# Designing an antibody Fv against RecX

The target is the regulatory protein RecX from the Pseudomonas syringae group.

Target sequence: MQRADIEQALRECGVDWQEKLHELWQRKFAGALPVDARERARQGRFLSYRGYPLDMIGRLLSGRGGDD

Starting Fv, numbered sequentially along each chain: VH: EVQLVESGAEVKKPGASVKVSCKASGYTFLNYALHWVRQAPGQRLEWMGWIHPYFNTTKYSQKFQDRVTITRDTSASTAYMELSSLRSEDTAIYYCARPNYDDDDDDDDGGGELRWYWGQGTLVTVSS VL: QSALTQPASVSGSPGQSITISCTGTSSDIGKYKQVSWFQQHPGKAPKLMLYDASKRPSGVSSRFSGSKSGNTASLTISGLQAEDEADYYCSSFASGSTYVFGGGTKLTVL

This is the structural model for those sequences.
């Protein structure tokens, strides 16, 4: 297995996981960004139980908290 | 209370375009995906697409993807659906809608109770 | 993307039970539990009756129940009442983060 093939597979797995996370979030929460810390924790627990990395979940759910 | 108020009825000729607006109030517009669904008189509901206003991302039904554009104006809390190359079979009521899982439920599946909030509908009539 | 297949009409007498079927594919009903049923009376926007195949929102009678198996979802209405006469639509989440509706079923209560 060549290094280039390994690096491509890792990049593709990362993109695929982000797409799967966004799809799960869209269908389970209807794309609703959490409005407070309680809701963020609730959504975060659900997504974490499905095996998604906490840093991915944090970036998705903190989209509401970005700069204005 | 969640409200979705759509623009008024329109009459168009074949080949023209129409742009329907949906002004949201009673919730944070950026936080929720907003859908467009149409219904011709006496006919089925057809999902056209959704937009997520925060990410400015869209998904479209394969049937409409070549003719529909969904946009938003975040400063006006308003989404728009534009349908081009109109034909008589595009005569329909066009709804905007916002599905959401409202959390009044203590179950552990993370989803809550689903609710759909609908606009009042916009009649678009396409005739020669 | 094809509409989900529903019978064009069903009928029943007051007090009876009826079932409305909704058949899709492995890219929608067969893959996702996010299947909803809407009731629509003439001139009104659709009202959500069931979601996630079998769950009822608050305020929806326990006479409405749902299930799915394979590529087919079902809505069952027990103890039919005159006000149940309406159009019924299923919908499903579908591949590509899209949605699809069924063709609708007219329920007549005789």
């Amino acid at each position: 297995m060549q290094r280039a093939d390994i690096e491509q597979a890792l990049r593709e797995c990362g993109v695929d996981w982000q797409e799967k996370l966004h799809e799960l979030w869209q269908r389970k929460f209807a794309g609703a960004l959490p409005v407070d810390a309680r809701e963020r924790a609730r959504q975060g627990r659900f997504l974490s139980y499905r095996g998604y990395p906490l840093d991915m979940i944090g970036r998705l759910l903190s989209g509401r908290g970005g700069d204005d | 209370e969640v409200q979705l108020v759509e623009s008024g009825a329109e009459v168009k000729k074949p080949g023209a375009s129409v742009k329907v607006s949906c002004k949201a109030s009673g919730y944070t517009f950026l936080n929720y995906a907003l859908h467009w669904v149409r219904q011709a008189p006496g006919q089925r509901l057809e999902w056209m697409g959704w937009i997520h206003p925060y990410f400015n991302t869209t998904k479209y039904s394969q049937k409409f993807q070549d003719r529909v554009t969904i946009t938003r104006d975040t400063s006006a809390s308003t989404a728009y659906m534009e349908l081009s190359s109109l034909r008589s079979e595009d005569t329909a009521i066009y709804y905007c809608a916002r599905p959401n899982y409202d959390d009044d439920d203590d179950d552990d599946d993370g989803g809550g109770e689903l609710r759909w909030y609908w606009g009042q509908g916009t009649l678009v009539t396409v005739s020669s | 993307q094809s509409a989900l297949t529903q019978p064009a009409s069903v009928s029943g007498s007051p007090g009876q039970s009826i079932t409305i079927s909704c058949t899709g594919t492995s890219s929608d009903i067969g893959k996702y539990k996010q299947v909803s049923w809407f009731q629509q009376h003439p001139g009104k926007a659709p009202k959500l009756m069931l979601y996630d195949a079998s769950k009822r929102p608050s305020g929806v009678s326990s006479r409405f129940s749902g299930s799915k198996s394979g590529n087919t979802a079902s809505l069952t209405i027990s103890g039919l009442q005159a006000e149940d006469e309406a159009d019924y639509y299923c919908s499903s989440f579908a591949s590509g983060s899209t949605y699809v509706f069924g063709g609708g079923t007219k329920l007549t209560v005789l």

Every structure here is computed, and so is every verdict on binding; nothing is measured.

## Heavy N100I

Problem: What happens to predicted binding if we go with heavy N100I?

Solution: It weakens. In CDR-H3, Asn100 grazes target Phe29, Ala30 and Ala32, whereas isoleucine finds no steady partner. The added hydrophobic surface apparently buys nothing.

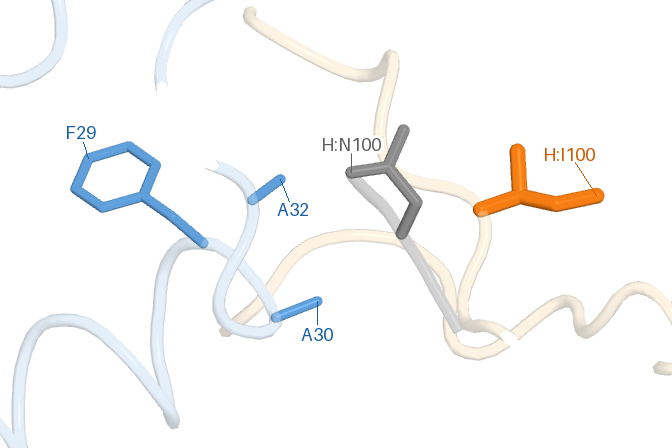
Heavy N100I near target Phe29, Ala30 and Ala32, with the old side chain gray, the new orange and the target blue. These views use one predicted model apiece and draw its polar contacts as dashes; the discussion ignores those that don't recur across predictions.

## Heavy Y101E

Problem: Does heavy Y101E make a better or a worse binder?

Solution: A far worse one, by prediction. Tyr101 in CDR-H3 rests against target Lys28, Phe29 and Ala30; with glutamate, no reliable complex emerges. A carboxylate is probably a poor replacement for a ring on this partly nonpolar patch.

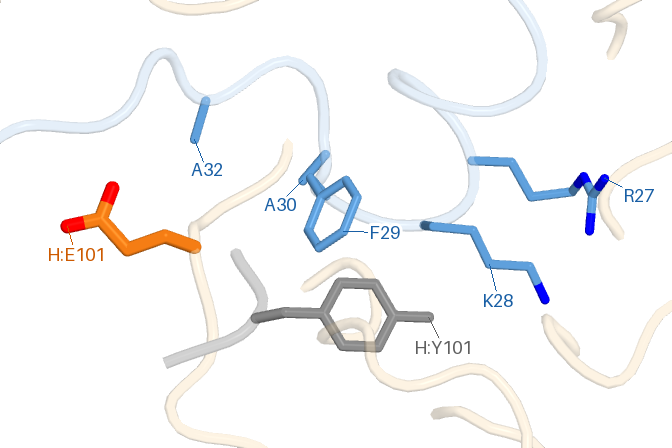
Heavy Y101E beside target Lys28, Phe29 and Ala30.

## Heavy G110S/light Y32L

Problem: Is heavy G110S/light Y32L bad news for binding?

Solution: Yes, predicted binding suffers badly, and the docking becomes uncertain. In the parent sequence, the heavy Gly110 backbone hydrogen-bonds to target Arg42, while light Tyr32 bonds to target Glu23 and lies against Arg27. Serine restricts the backbone and leucine lacks a hydroxyl, so either could be responsible.

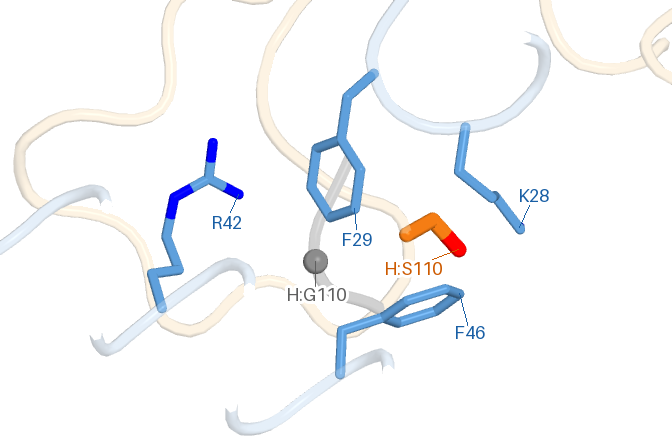
Heavy G110S, overlaid on the parent's pose, near target Arg42 and Phe46.

## Heavy H52F

Problem: Is heavy H52F deleterious to binding?

Solution: Yes, it is predicted to be. His52 in CDR-H2 touches target Trp25, Gly31 and Leu33 and hydrogen-bonds to the Gly31 backbone. Phenylalanine only leans on Gly31, suggesting that this site needs a ring with a polar atom.

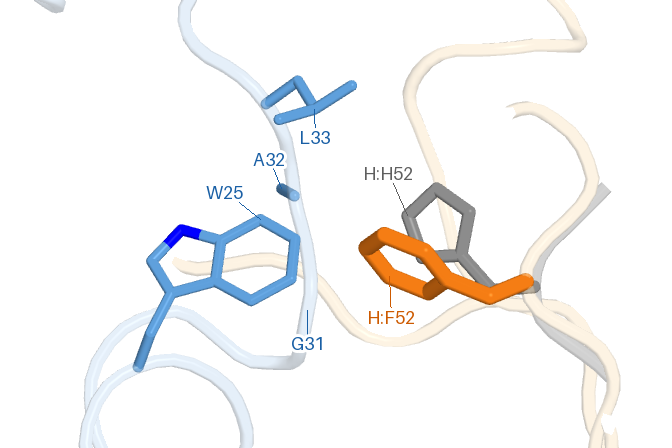
Heavy H52F among target Trp25, Gly31 and Leu33.

## Heavy Y54A

Problem: What happens to binding with heavy Y54A?

Solution: It improves in the model, giving a new parent sequence. Tyr54 in CDR-H2 presses on target Leu33 and Gly63, which alanine only brushes. Neighboring heavy Phe55 now reaches target Gly63 and Arg64, so removing one ring may let another settle.

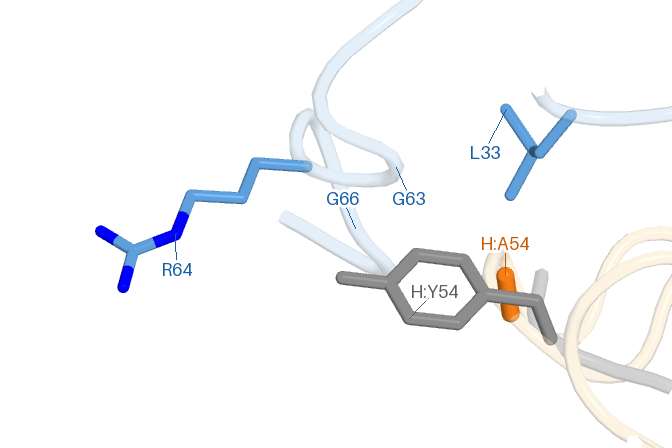
Heavy Y54A near target Leu33, Gly63 and Arg64.

## Light K33W

Problem: Would you call light K33W a better or a worse binder?

Solution: Much worse, as computed, with no dependable binding mode. Lys33 in CDR-L1 starts out near target Lys28, so removing its charge might relieve repulsion. Tryptophan may be too bulky, though the contacts do not settle the cause.

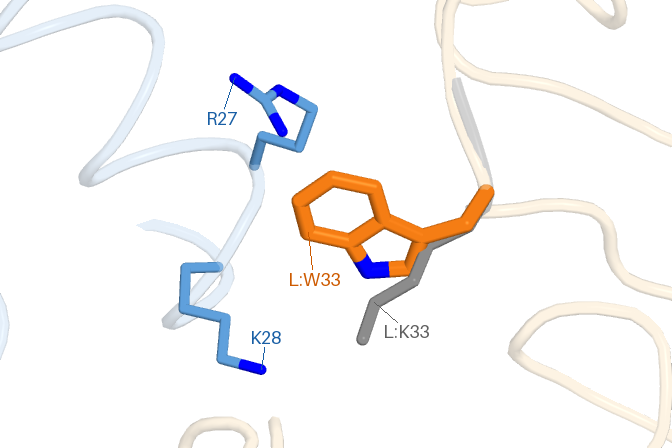
Light K33W, overlaid on the parent's pose, near target Arg27 and Lys28.

## Heavy L114S

Problem: Does heavy L114S spell trouble for binding?

Solution: No, predicted binding rises, and serine is carried forward. Neither residue touches the target steadily, so the effect is presumably indirect, through the shape of CDR-H3. Heavy Tyr101 trades target Lys28 for Ala32 and gains hydrogen bonds to Glu39 and Gln43, while heavy Gly110 releases target Arg42.

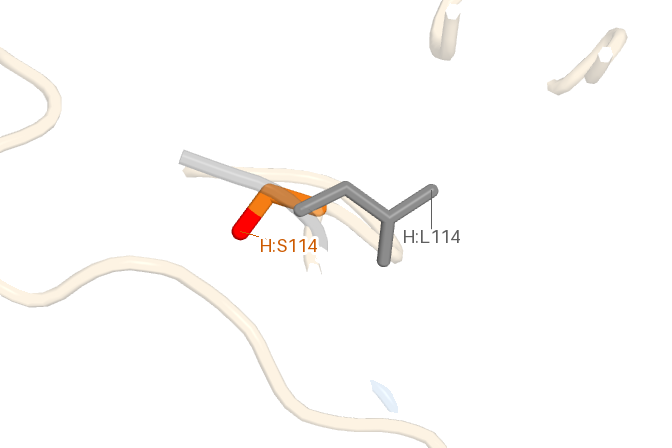
Heavy L114S, with no target residue close enough to draw.

## Heavy Y101D

Problem: Is heavy Y101D harmful to binding?

Solution: Yes, severely so in the prediction. Tyr101 now packs against target Phe29, Ala32 and Glu39 and bonds to Glu39 and Gln43. Aspartate yields no convincing complex, plausibly because it removes the ring and brings negative charge toward Glu39.

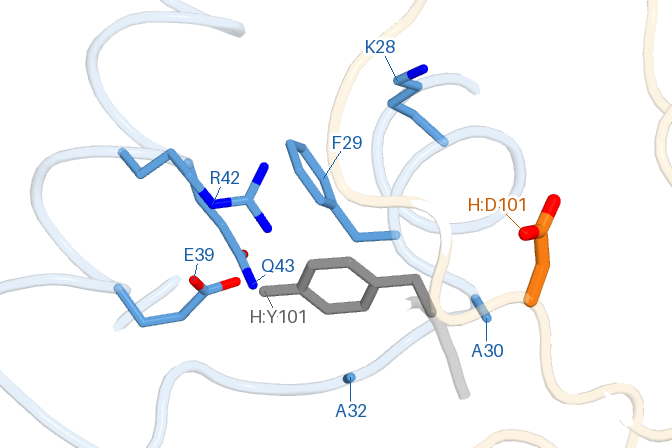
Heavy Y101D near target Phe29, Ala32, Glu39 and Gln43.

## Light Q34K

Problem: What becomes of binding if we choose light Q34K?

Solution: Predicted binding falls sharply. Like Gln34, lysine lies against target Arg27, and it adds hydrogen bonds to the Gln26 and Arg27 backbone. However, heavy Tyr101 loses both its hydrogen bonds, and heavy Asp109 its salt bridge to target Arg50. A local gain seems to unsettle the wider interface.

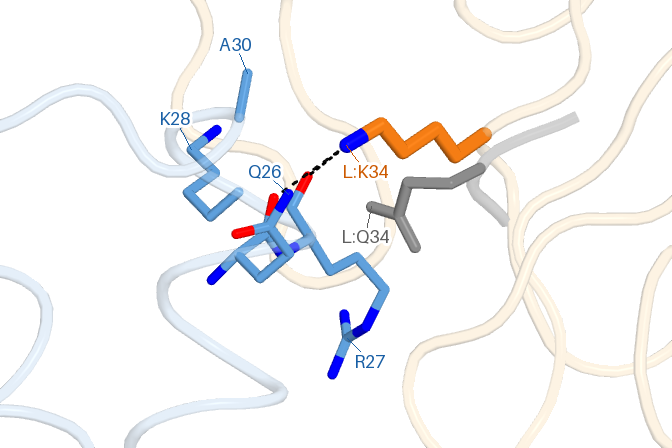
Light Q34K beside target Gln26, Arg27 and Lys28.

## Heavy A33Y/light F93R

Problem: Is the binder better or worse with heavy A33Y/light F93R?

Solution: It is predicted to be far worse, with no trustworthy placement. Heavy Ala33 skims target Ala30 and Gly31, and light Phe93 rests on target Glu23 and Arg27. Tyrosine might crowd the first site, or arginine repel Arg27; this trial cannot separate them.

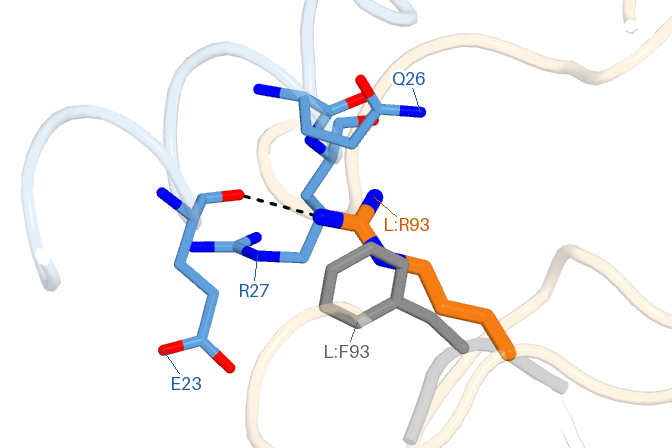
Light F93R near target Glu23, Gln26 and Arg27.

## Light F93D

Problem: Is light F93D bad news?

Solution: Yes, predicted binding suffers greatly, and the Fv finds no clear seat. Aspartate could in principle pair with target Arg27, but it would also face Glu23. The CDR-L3 ring's broad contact with both side chains probably matters more.

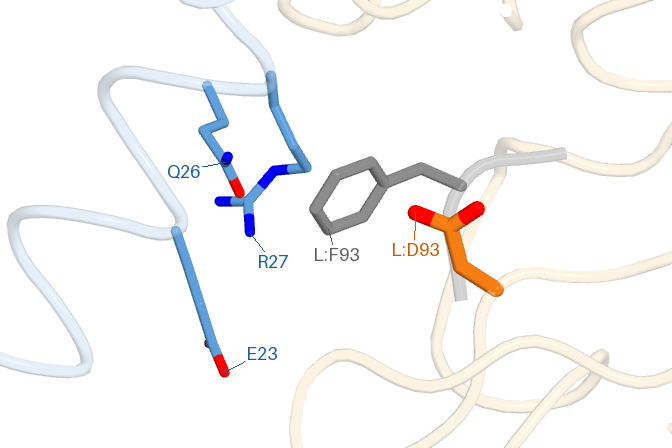
Light F93D near target Glu23, Gln26 and Arg27.

## Heavy E113R

Problem: Is heavy E113R deleterious?

Solution: Yes, according to the model. Arginine keeps Glu113's contact with target Ala30 and bonds to the Gln26 and Arg27 backbone. Despite further new contacts, heavy Gly112 loses its backbone bond to target Lys28, and heavy Tyr101 its bond to target Gln43. Positive charge may suit this basic stretch poorly.

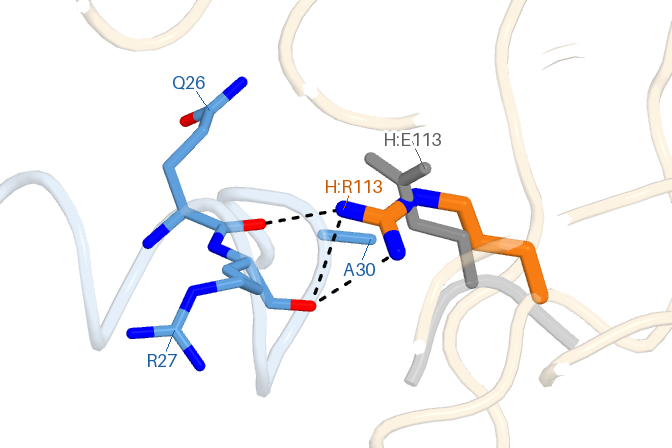
Heavy E113R beside target Gln26, Arg27 and Ala30.

## Heavy Y101Q

Problem: What happens to binding with heavy Y101Q?

Solution: It is computed to weaken greatly. Glutamine still touches target Phe29 and Ala32 and bonds to Glu39, with Arg42 replacing Gln43 as its other partner. Heavy Asp108 and Asp109 even gain salt bridges. Polar contacts apparently cannot make up for the ring.

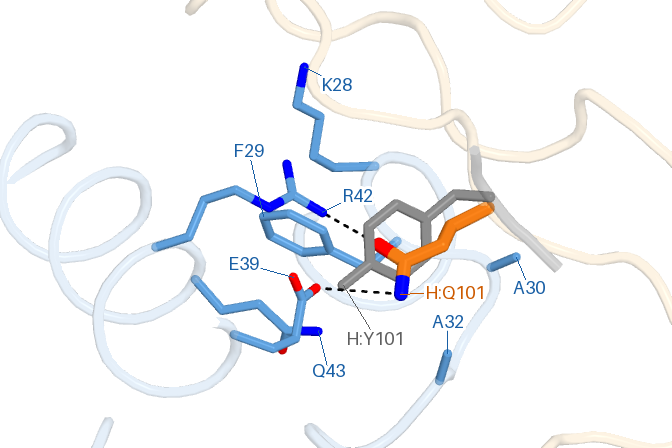
Heavy Y101Q near target Phe29, Glu39, Arg42 and Gln43.

## Light Q34D

Problem: Does light Q34D give a better or a worse binder?

Solution: A far worse one is predicted. Glutamine packs against target Arg27, but aspartate leaves the complex unresolved despite its complementary charge. Since lysine also fares badly, this CDR-L1 position may prefer a neutral side chain.

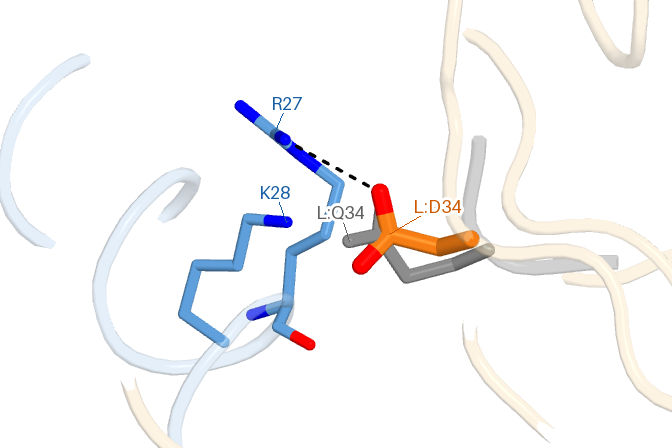
Light Q34D beside target Arg27 and Lys28.

## Light F93Y

Problem: Should we worry about light F93Y?

Solution: Yes, predicted binding suffers. Tyrosine preserves the packing on target Glu23 and Arg27 and adds a hydrogen bond to Glu23, but light Tyr32 loses its own hold on that glutamate. The two tyrosines may compete for one partner.

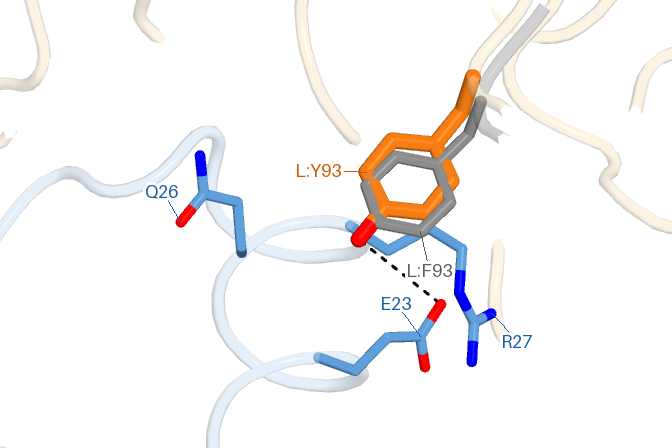
Light F93Y near target Glu23, Gln26 and Arg27.

## Heavy Y101F

Problem: Is heavy Y101F detrimental to binding?

Solution: Yes, in the prediction. Phenylalanine retains the packing on target Phe29, Ala32 and Glu39 but cannot hydrogen-bond to Glu39 or Gln43. The bridge from heavy Asp109 to target Arg50 also goes. The loss is smaller than with glutamine, suggesting that the ring matters most and the hydroxyl adds to it.

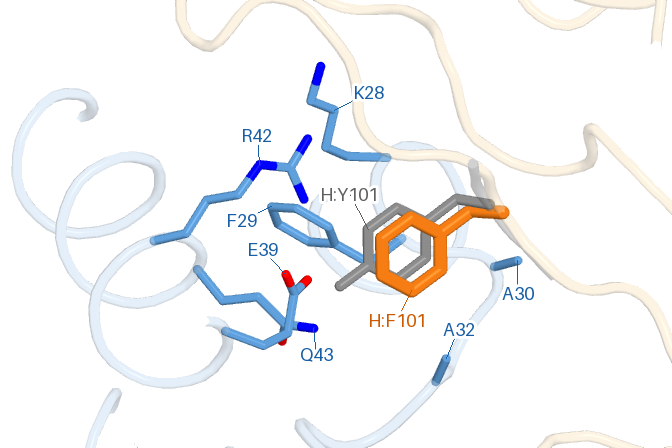
Heavy Y101F near target Phe29, Ala32, Glu39 and Gln43.

## Heavy N100D/light Q34N

Problem: What happens if we go with heavy N100D/light Q34N?

Solution: Predicted binding improves, and both substitutions join the parent sequence. Heavy Asp100 grazes target Ala30 and Ala32, as asparagine does. Light Asn34 keeps glutamine's packing on target Arg27 and adds a bond to its backbone, while light Phe93 gains target Gln26. The shorter amide may fit better, but neither substitution is tested alone.

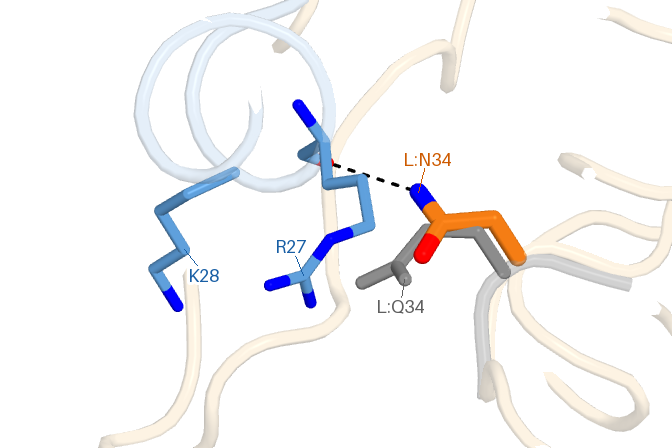
Light Q34N beside target Arg27 and Lys28.

## Light F93N

Problem: Is the binder better or worse for light F93N?

Solution: Far worse, as modelled, so the parent sequence stands. Phenylalanine spans target Glu23, Gln26 and Arg27; asparagine reaches only Arg27. Light Asn34 also loses target Arg27, and light Tyr99 its bond to target Gln26, suggesting that the ring supports its neighbors.

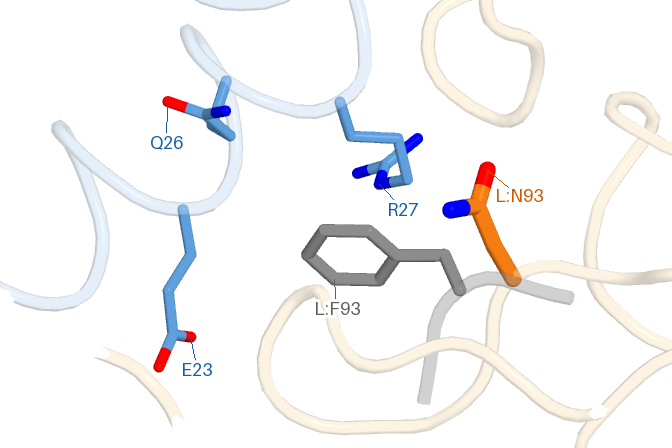
Light F93N near target Glu23, Gln26 and Arg27.

## What RecX wants from a binder

The best design carries heavy Y54A/N100D/L114S and light Q34N. It is predicted to bind far better than the start, with a confidently modelled interface.

Final sequence: VH: EVQLVESGAEVKKPGASVKVSCKASGYTFLNYALHWVRQAPGQRLEWMGWIHPAFNTTKYSQKFQDRVTITRDTSASTAYMELSSLRSEDTAIYYCARPDYDDDDDDDDGGGESRWYWGQGTLVTVSS VL: QSALTQPASVSGSPGQSITISCTGTSSDIGKYKNVSWFQQHPGKAPKLMLYDASKRPSGVSSRFSGSKSGNTASLTISGLQAEDEADYYCSSFASGSTYVFGGGTKLTVL

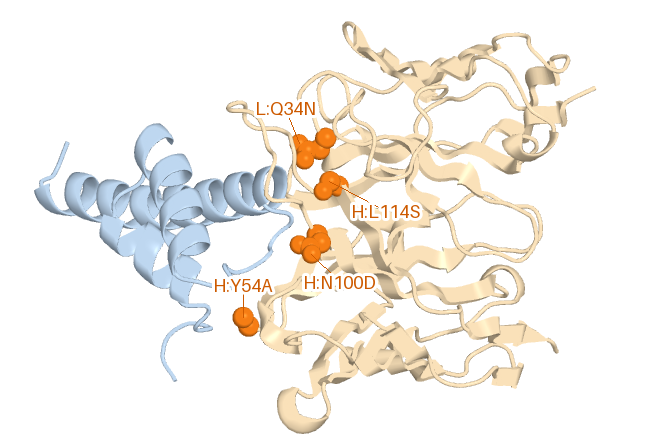
The final complex, with the target pale blue, the binder pale orange and the substituted side chains as orange spheres.

The predictions favor tyrosine at heavy 101, its ring against target Phe29 and Ala32 and its hydroxyl bonded to Glu39 and Gln43. They favor histidine at heavy 52 for the target Gly31 backbone, and a small residue at heavy 54 beside Phe55, which covers target Trp25, Leu60 and Gly63. Within CDR-H3, Ser114 is preferred to leucine, and heavy Asp103 and Asp109 pair with target Arg42 and Arg50.

The target helix bearing Glu23, Gln26 and Arg27 is best met by phenylalanine at light 93 and a neutral amide at light 34, alongside light Tyr32.

The predictions argue against removing the rings at heavy 101 or light 93, charging light 34, or placing tryptophan at light 33, isoleucine at heavy 100 or arginine at heavy 113. They also caution against chasing a new hydrogen bond at the expense of those its neighbors already make.